The target is a DUF1579 domain-containing protein, or possibly one domain of it. Its site is formed by several β-strands and their neighboring loops, and mixes aromatic, aliphatic and charged side chains.

Target sequence: MTWNNTNAQAQKRPSKPNLALKSLEVFIGEWDMEVSRASFLPNPSATVDGYATIEWLDKGAFLVIRQGEKHHPPFSTWIIGRDESTEIYKMLYFDSRGVSRIYDMSFHNGVWKIWRNNSGFSQHFTGKFSKDRKTISAQWEKSSDGKTWEHDFDLTYTRVK

Starting binder, a 78-residue minibinder: MRRRRRWSPERRERFERLLKGYAAAMKAMERKDDDGDDDDDGGSVSSVVLLLLNLDPEEQKILKEEYKEYKEEEEEEE

Predicted starting complex, target first:
Amino acid sequence: MTWNNTNAQAQKRPSKPNLALKSLEVFIGEWDMEVSRASFLPNPSATVDGYATIEWLDKGAFLVIRQGEKHHPPFSTWIIGRDESTEIYKMLYFDSRGVSRIYDMSFHNGVWKIWRNNSGFSQHFTGKFSKDRKTISAQWEKSSDGKTWEHDFDLTYTRVK
Amino acid sequence: MRRRRRWSPERRERFERLLKGYAAAMKAMERKDDDGDDDDDGGSVSSVVLLLLNLDPEEQKILKEEYKEYKEEEEEEE
């Protein structure tokens, strides 16, 4: 005796497009990166150039951001996905110092936010797309107590392609 | 100050390399760099600054304090 339709229908149900992940398509590409107003540098006018590549790790499932010096291995890698059960973006952060972190993330109407609440070192990131989608203007903030927030540095991403 | 006594040997070693790179990058930024900086031994200026992104504030504080002491020692040796 064979089970015929019930298991086959369950296995063959088409998946719905994940519109929340599809909205991240605007990030895809290559970007010049500029660090400015960094709190850890003595000269407030100093700027430093970097580079970012943003692509799907698995098409439409995970966004991967690799950042570093152009033509060098990346300093950091950010992997962005979504827990459909809670409808929250999560970002896994890894860098060449051997640091790994987990952030929460939102993206809505061109406004990109990343945050982490952690005893002794909480972080906020806010980035805004330009109208033509060729520039992201962002800043990081830091807090040691979760109440008082300090500027950490600015990031400007400019689309190359 | 005993700010690093709980650090593993590996963490202390990485921080000392970071401090050396930080000092070199600060010197390069104070001077005009019209020739470009292709020296990879401590990384380029860009590579060193990028290593400081999202650094723990306690480590940022120690880095700045240690750099100040490092710079004062270097000046006294002249």

The binder meets this site with three helices and the loop between the second and third. Each variant is compared with the parent, the best design up to that point. All complexes are modeled, so structures and binding outcomes alike are predictions rather than measurements.

The first variant changes binder glutamine 60 to lysine and is predicted to bind far more loosely than the parent. Gln60, in helix 3, hydrogen-bonds to target Lys142, whereas the variant cannot be placed reliably on the target. Lysine cannot accept that bond and probably brings like charges together.

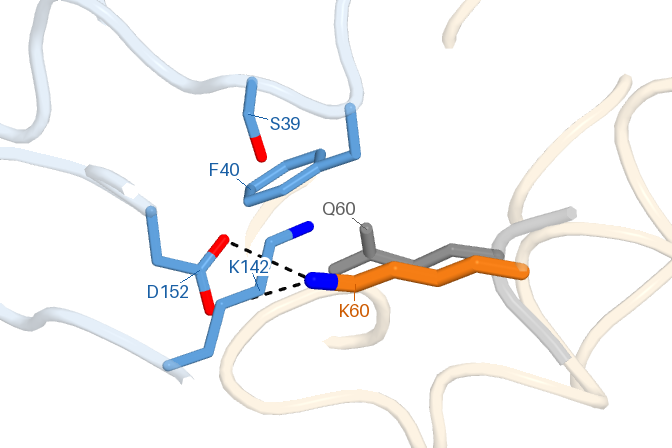
Glutamine 60 to lysine near target Phe40, Lys142 and Asp152, with the old side chain gray, the new one orange and target residues blue. The close-ups each come from a single predicted structure, whose polar contacts are dashed; only those that persist from model to model count as bonds in the text.

Changing leucine 52 to methionine together with leucine 53 to isoleucine probably loosens binding. Leu52, in helix 2, rests on target Phe40, while Leu53, in the loop, lies against target Val35, Phe40 and Phe153. Both replacements are hydrophobic, so shape may matter here, but the variant's pose is uncertain and neither substitution is isolated.

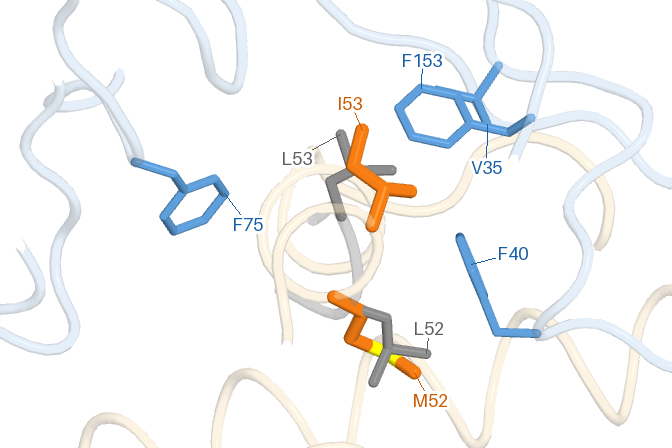
Leucine 52 to methionine and leucine 53 to isoleucine, with target Val35, Phe40, Phe75 and Phe153.

Computationally, the variant carrying arginine 14 to aspartate binds less well than the parent. From helix 1, Arg14 lies along target Arg97 and hydrogen-bonds to its backbone. No dependable complex emerges with aspartate, which, despite a charge complementary to Arg97, presumably lacks the reach and donor groups to replace those contacts.

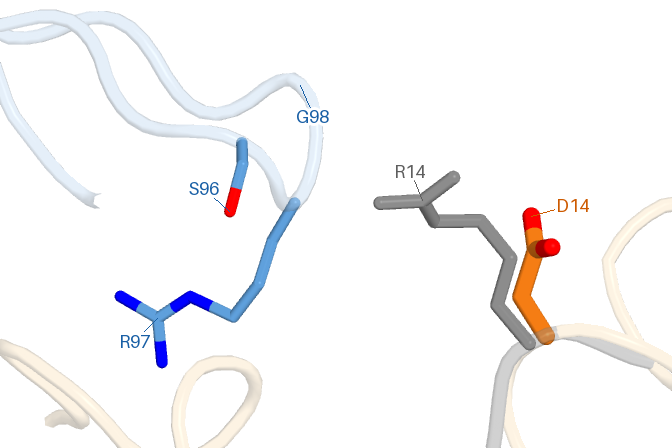
Arginine 14 to aspartate, laid onto the parent's pose, with target Ser96, Arg97 and Gly98.

With leucine 52 to lysine and aspartate 56 to glutamate, the modeled association deteriorates sharply. In the parent, Leu52 contacts target Phe40 and the loop residue Asp56 contacts target Phe121; the variant has no well-defined pose. A charge at a hydrophobic contact is a plausible cause, although the longer acid may contribute.

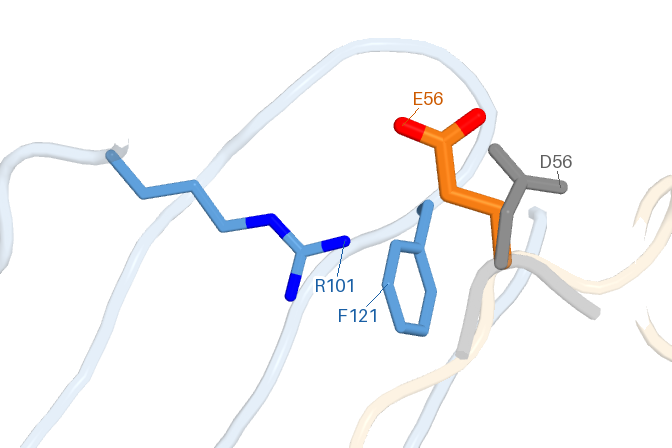
Aspartate 56 to glutamate, with target Arg101 and Phe121.

Pairing leucine 52 to lysine with leucine 55 to phenylalanine leaves the predicted hold much looser, again without a reliable pose. Leu55, in the loop, only grazes target Arg97 and Phe121 in the parent. Two large losses now share Lys52, which casts suspicion on it without isolating it.

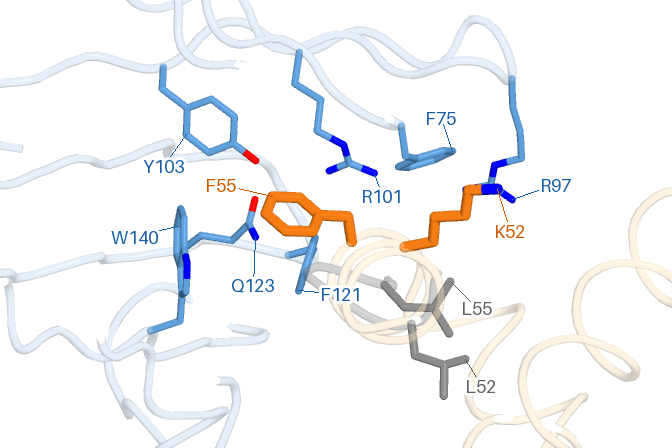
Leucine 52 to lysine and leucine 55 to phenylalanine, with target residues including Phe75, Arg97 and Phe121.

The next variant, leucine 55 to alanine, is a weaker predicted binder than the parent, and its placement is uncertain. The marginal contacts of Leu55 do not explain this loss. Its side chain may instead help shape the binder's loop.

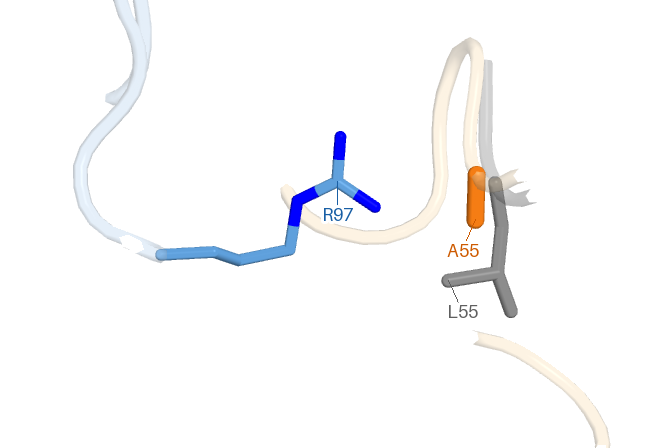
Leucine 55 to alanine, with target Arg97.

Alanine 23 to lysine combined with leucine 51 to asparagine probably tightens binding, and this variant becomes the parent. Position 23, in helix 1, has no persistent target contact either way. In helix 2, Leu51 sits against target Phe75 with a backbone hydrogen bond to Arg97; Asn51 exchanges these for a hydrogen bond to target Ser96. Binder Leu50 picks up Phe75, binder Leu55 and Glu59 engage Arg97 by packing and a salt bridge, respectively, and binder Lys64 loses its bond to the target Ser39 backbone. An amide may suit this polar loop, but the credit cannot be divided between the substitutions.

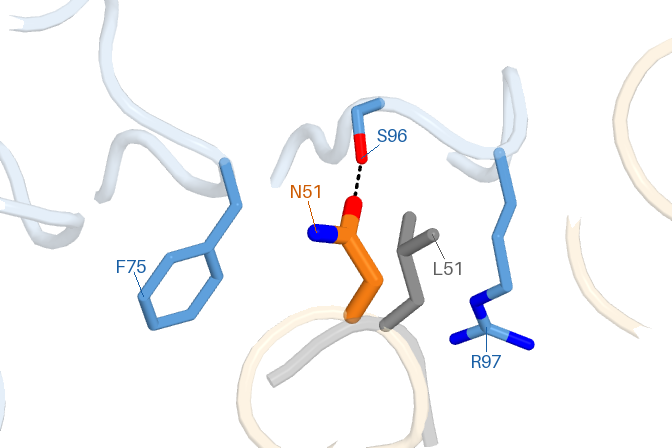
Leucine 51 to asparagine, with target Phe75, Ser96 and Arg97.

In the calculations, leucine 53 to alanine compares unfavorably with the new parent. Leu53 touches target Val35, Phe40, Phe75 and Phe153, of which alanine retains only Phe153. Its backbone bond to target Arg97 survives, suggesting that the loss comes from underfilling a hydrophobic pocket.

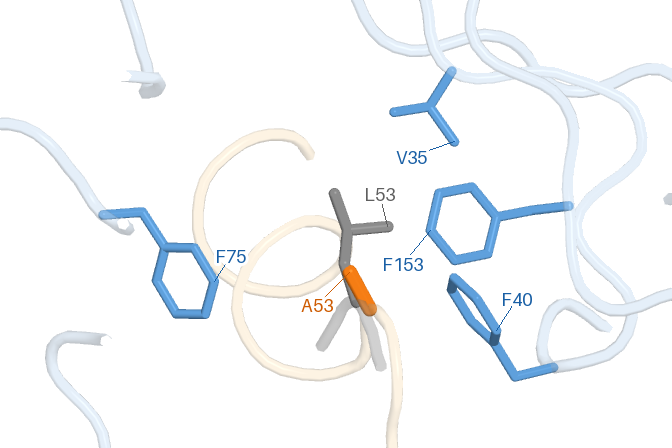
Leucine 53 to alanine, with target Val35, Phe40, Phe75 and Phe153.

With leucine 52 to phenylalanine and leucine 55 to phenylalanine, the predicted association weakens. The rings keep the leucines' respective partners, target Phe40 and Arg97. However, binder Asn51 loses its bond to target Ser96, and binder Asn54 its backbone bond to Arg97. The added bulk may displace the loop, at a cost that new contacts elsewhere do not offset.

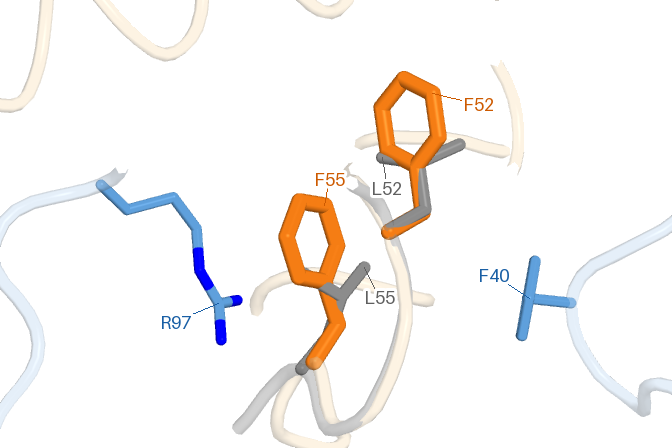
Leucines 52 and 55 to phenylalanine, with target Phe40 and Arg97.

Valine 49 to alanine leaves the computed hold looser than the parent's. Val49, in helix 2, nestles among target Phe40, Leu41 and Val48, whereas alanine reaches only Val48. No other contact changes, so lost hydrophobic packing is the likely cause.

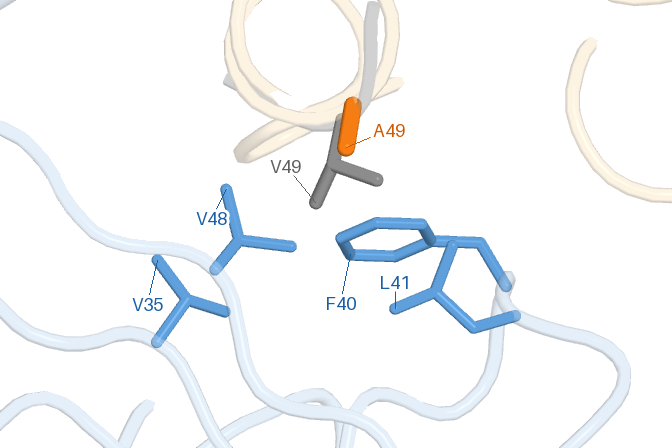
Valine 49 to alanine, with target Val35, Phe40, Leu41 and Val48.

The variant combining arginine 14 to glycine and glutamine 60 to asparagine is expected to bind more loosely. Glycine gives up the packing of Arg14 on target Arg97, and the shorter Asn60 only brushes target Lys142, losing the hydrogen bond of Gln60. The salt bridge from binder Glu59 to Arg97 also disappears. Either shortening could be responsible.

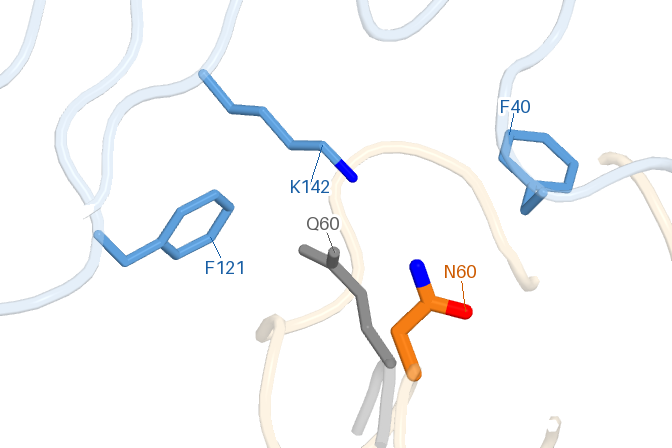
Glutamine 60 to asparagine, with target Phe40, Phe121 and Lys142.

Proline 57 to valine is probably far tighter than the parent and is carried forward. In helix 3, Pro57 contacts only target Phe121, while valine also reaches Lys142 and Ser144. Binder Gln60 gains packing on target Phe40 and a hydrogen bond to Asp152, and binder Asn51 gains a backbone bond to target Arg97, although the Glu59 salt bridge is lost. The branched side chain appears to cover this patch better, and removing the proline ring may let the helix settle closer.

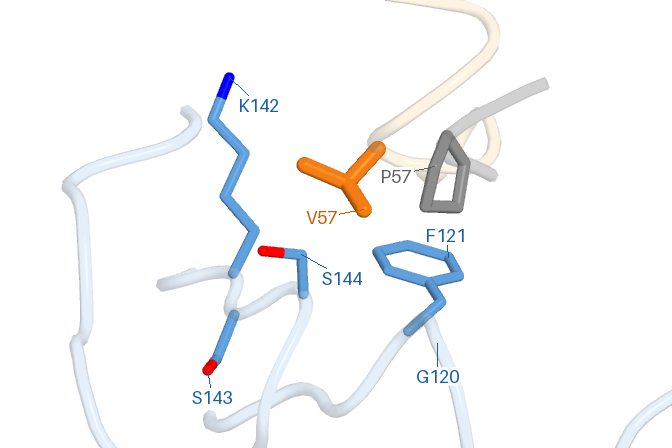
Proline 57 to valine, with target Phe121, Lys142 and Ser144.

Computationally, asparagine 54 to alanine with glutamine 60 to lysine binds less well than this parent. In the loop, Asn54 lies against target Tyr93, Trp140 and Phe153, with backbone bonds to Arg97 and Arg101; alanine keeps only Tyr93 and Arg101. Lys60 trades the hydrogen bonds of Gln60 to target Lys142 and Asp152 for a salt bridge with Asp152. Either change could account for the loss.

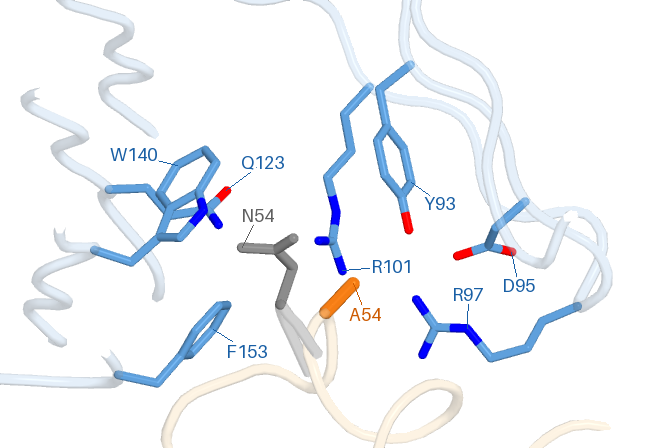
Asparagine 54 to alanine, with target residues including Tyr93, Arg101, Trp140 and Phe153.

With glutamine 60 to lysine alone on the same parent, the modeled association deteriorates greatly. The salt bridge to target Asp152 forms again, but the bond to Lys142 is gone, as are the backbone bonds from binder Asn51 and Leu53 to target Arg97. A neutral amide that can both donate and accept hydrogen bonds apparently suits these oppositely charged neighbors better. Since lysine alone costs more than the preceding pair, that pair does not show that Asn54 is required.

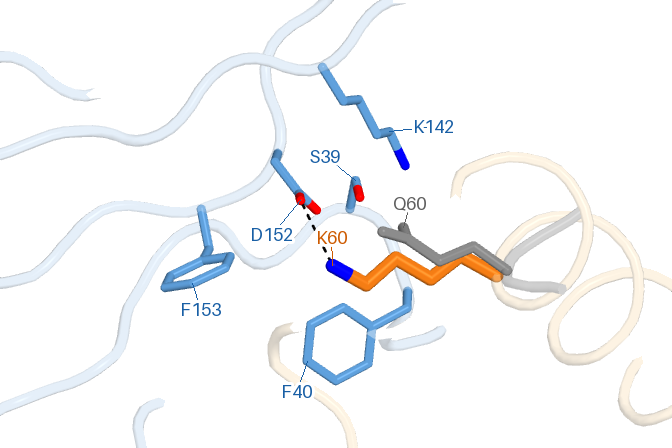
Glutamine 60 to lysine, with target Phe40, Lys142 and Asp152.

Leucine 50 to alanine leaves the predicted hold far looser. Leu50, in helix 2, covers target Val48, Gly68 and Glu69, and the alanine variant yields no trustworthy pose. Glycine leaves the strand surface open, and a methyl group is probably too small to cover it.

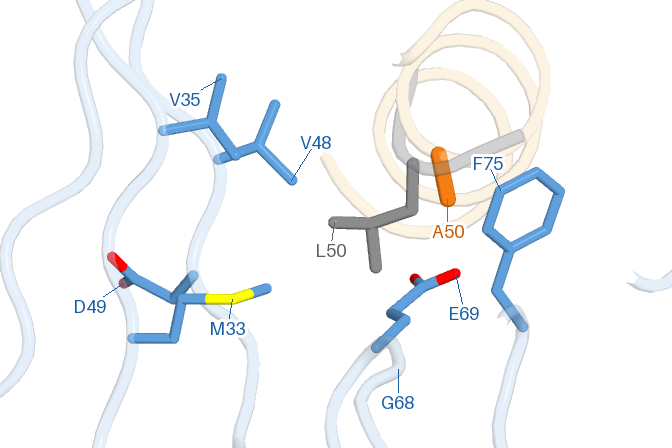
Leucine 50 to alanine, with target residues including Val48, Gly68 and Glu69.

The variant with leucine 50 to phenylalanine is predicted to bind about as tightly as the parent, which is retained. The ring keeps the leucine's partners and adds target Met33, Asp49 and Gly50, while binder Ser46 and Ser47 gain hydrogen bonds to target Glu69. The bond from binder Asn51 to target Ser96 and the packing of binder Leu55 on target Arg97 are lost, possibly canceling these gains.

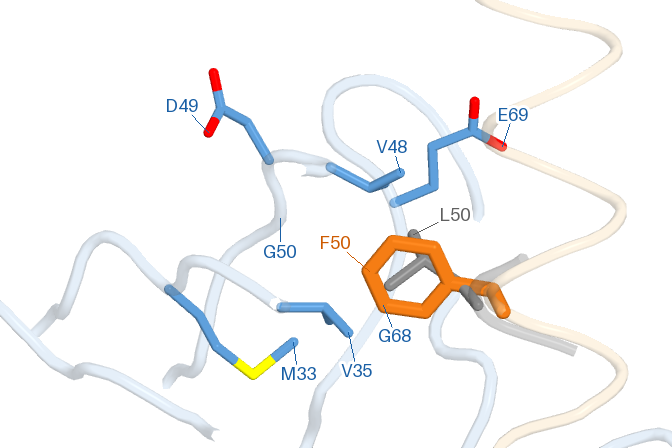
Leucine 50 to phenylalanine, with target Met33, Val48, Asp49, Gly50, Gly68 and Glu69.

The best design overall carries alanine 23 to lysine, leucine 51 to asparagine and proline 57 to valine. It has a confidently modeled interface and is predicted to bind far more tightly than the starting design.

Final binder: MRRRRRWSPERRERFERLLKGYKAAMKAMERKDDDGDDDDDGGSVSSVVLNLLNLDVEEQKILKEEYKEYKEEEEEEE

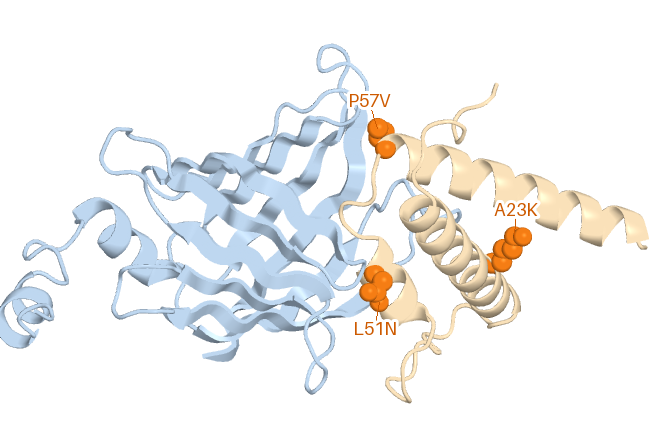
The final complex, with the target pale blue, the binder pale orange and side chains that differ from the start as orange spheres.

Against this target, the predictions favor a hydrophobic core running from helix 2 into the loop: binder Val49 and Leu53 around target Phe40, and leucine or phenylalanine at binder position 50 over target Val48 and Gly68. In helix 3, they favor valine over proline at position 57, beside target Phe121, and a neutral glutamine at position 60 bridging target Lys142 and Asp152. Target Arg97 is a recurring partner for the binder's backbone and for its Arg14 and Leu55 side chains. Asparagine at binder position 51, beside target Ser96, and leucine at 52 are also favored, although both rest on paired substitutions.

The predictions disfavor alanine at binder positions 49, 50, 53 and 55, aspartate at 14, lysine at 60 and probably lysine at 52. A larger ring or a new salt bridge does not by itself improve predicted binding, apparently because it can cost contacts elsewhere.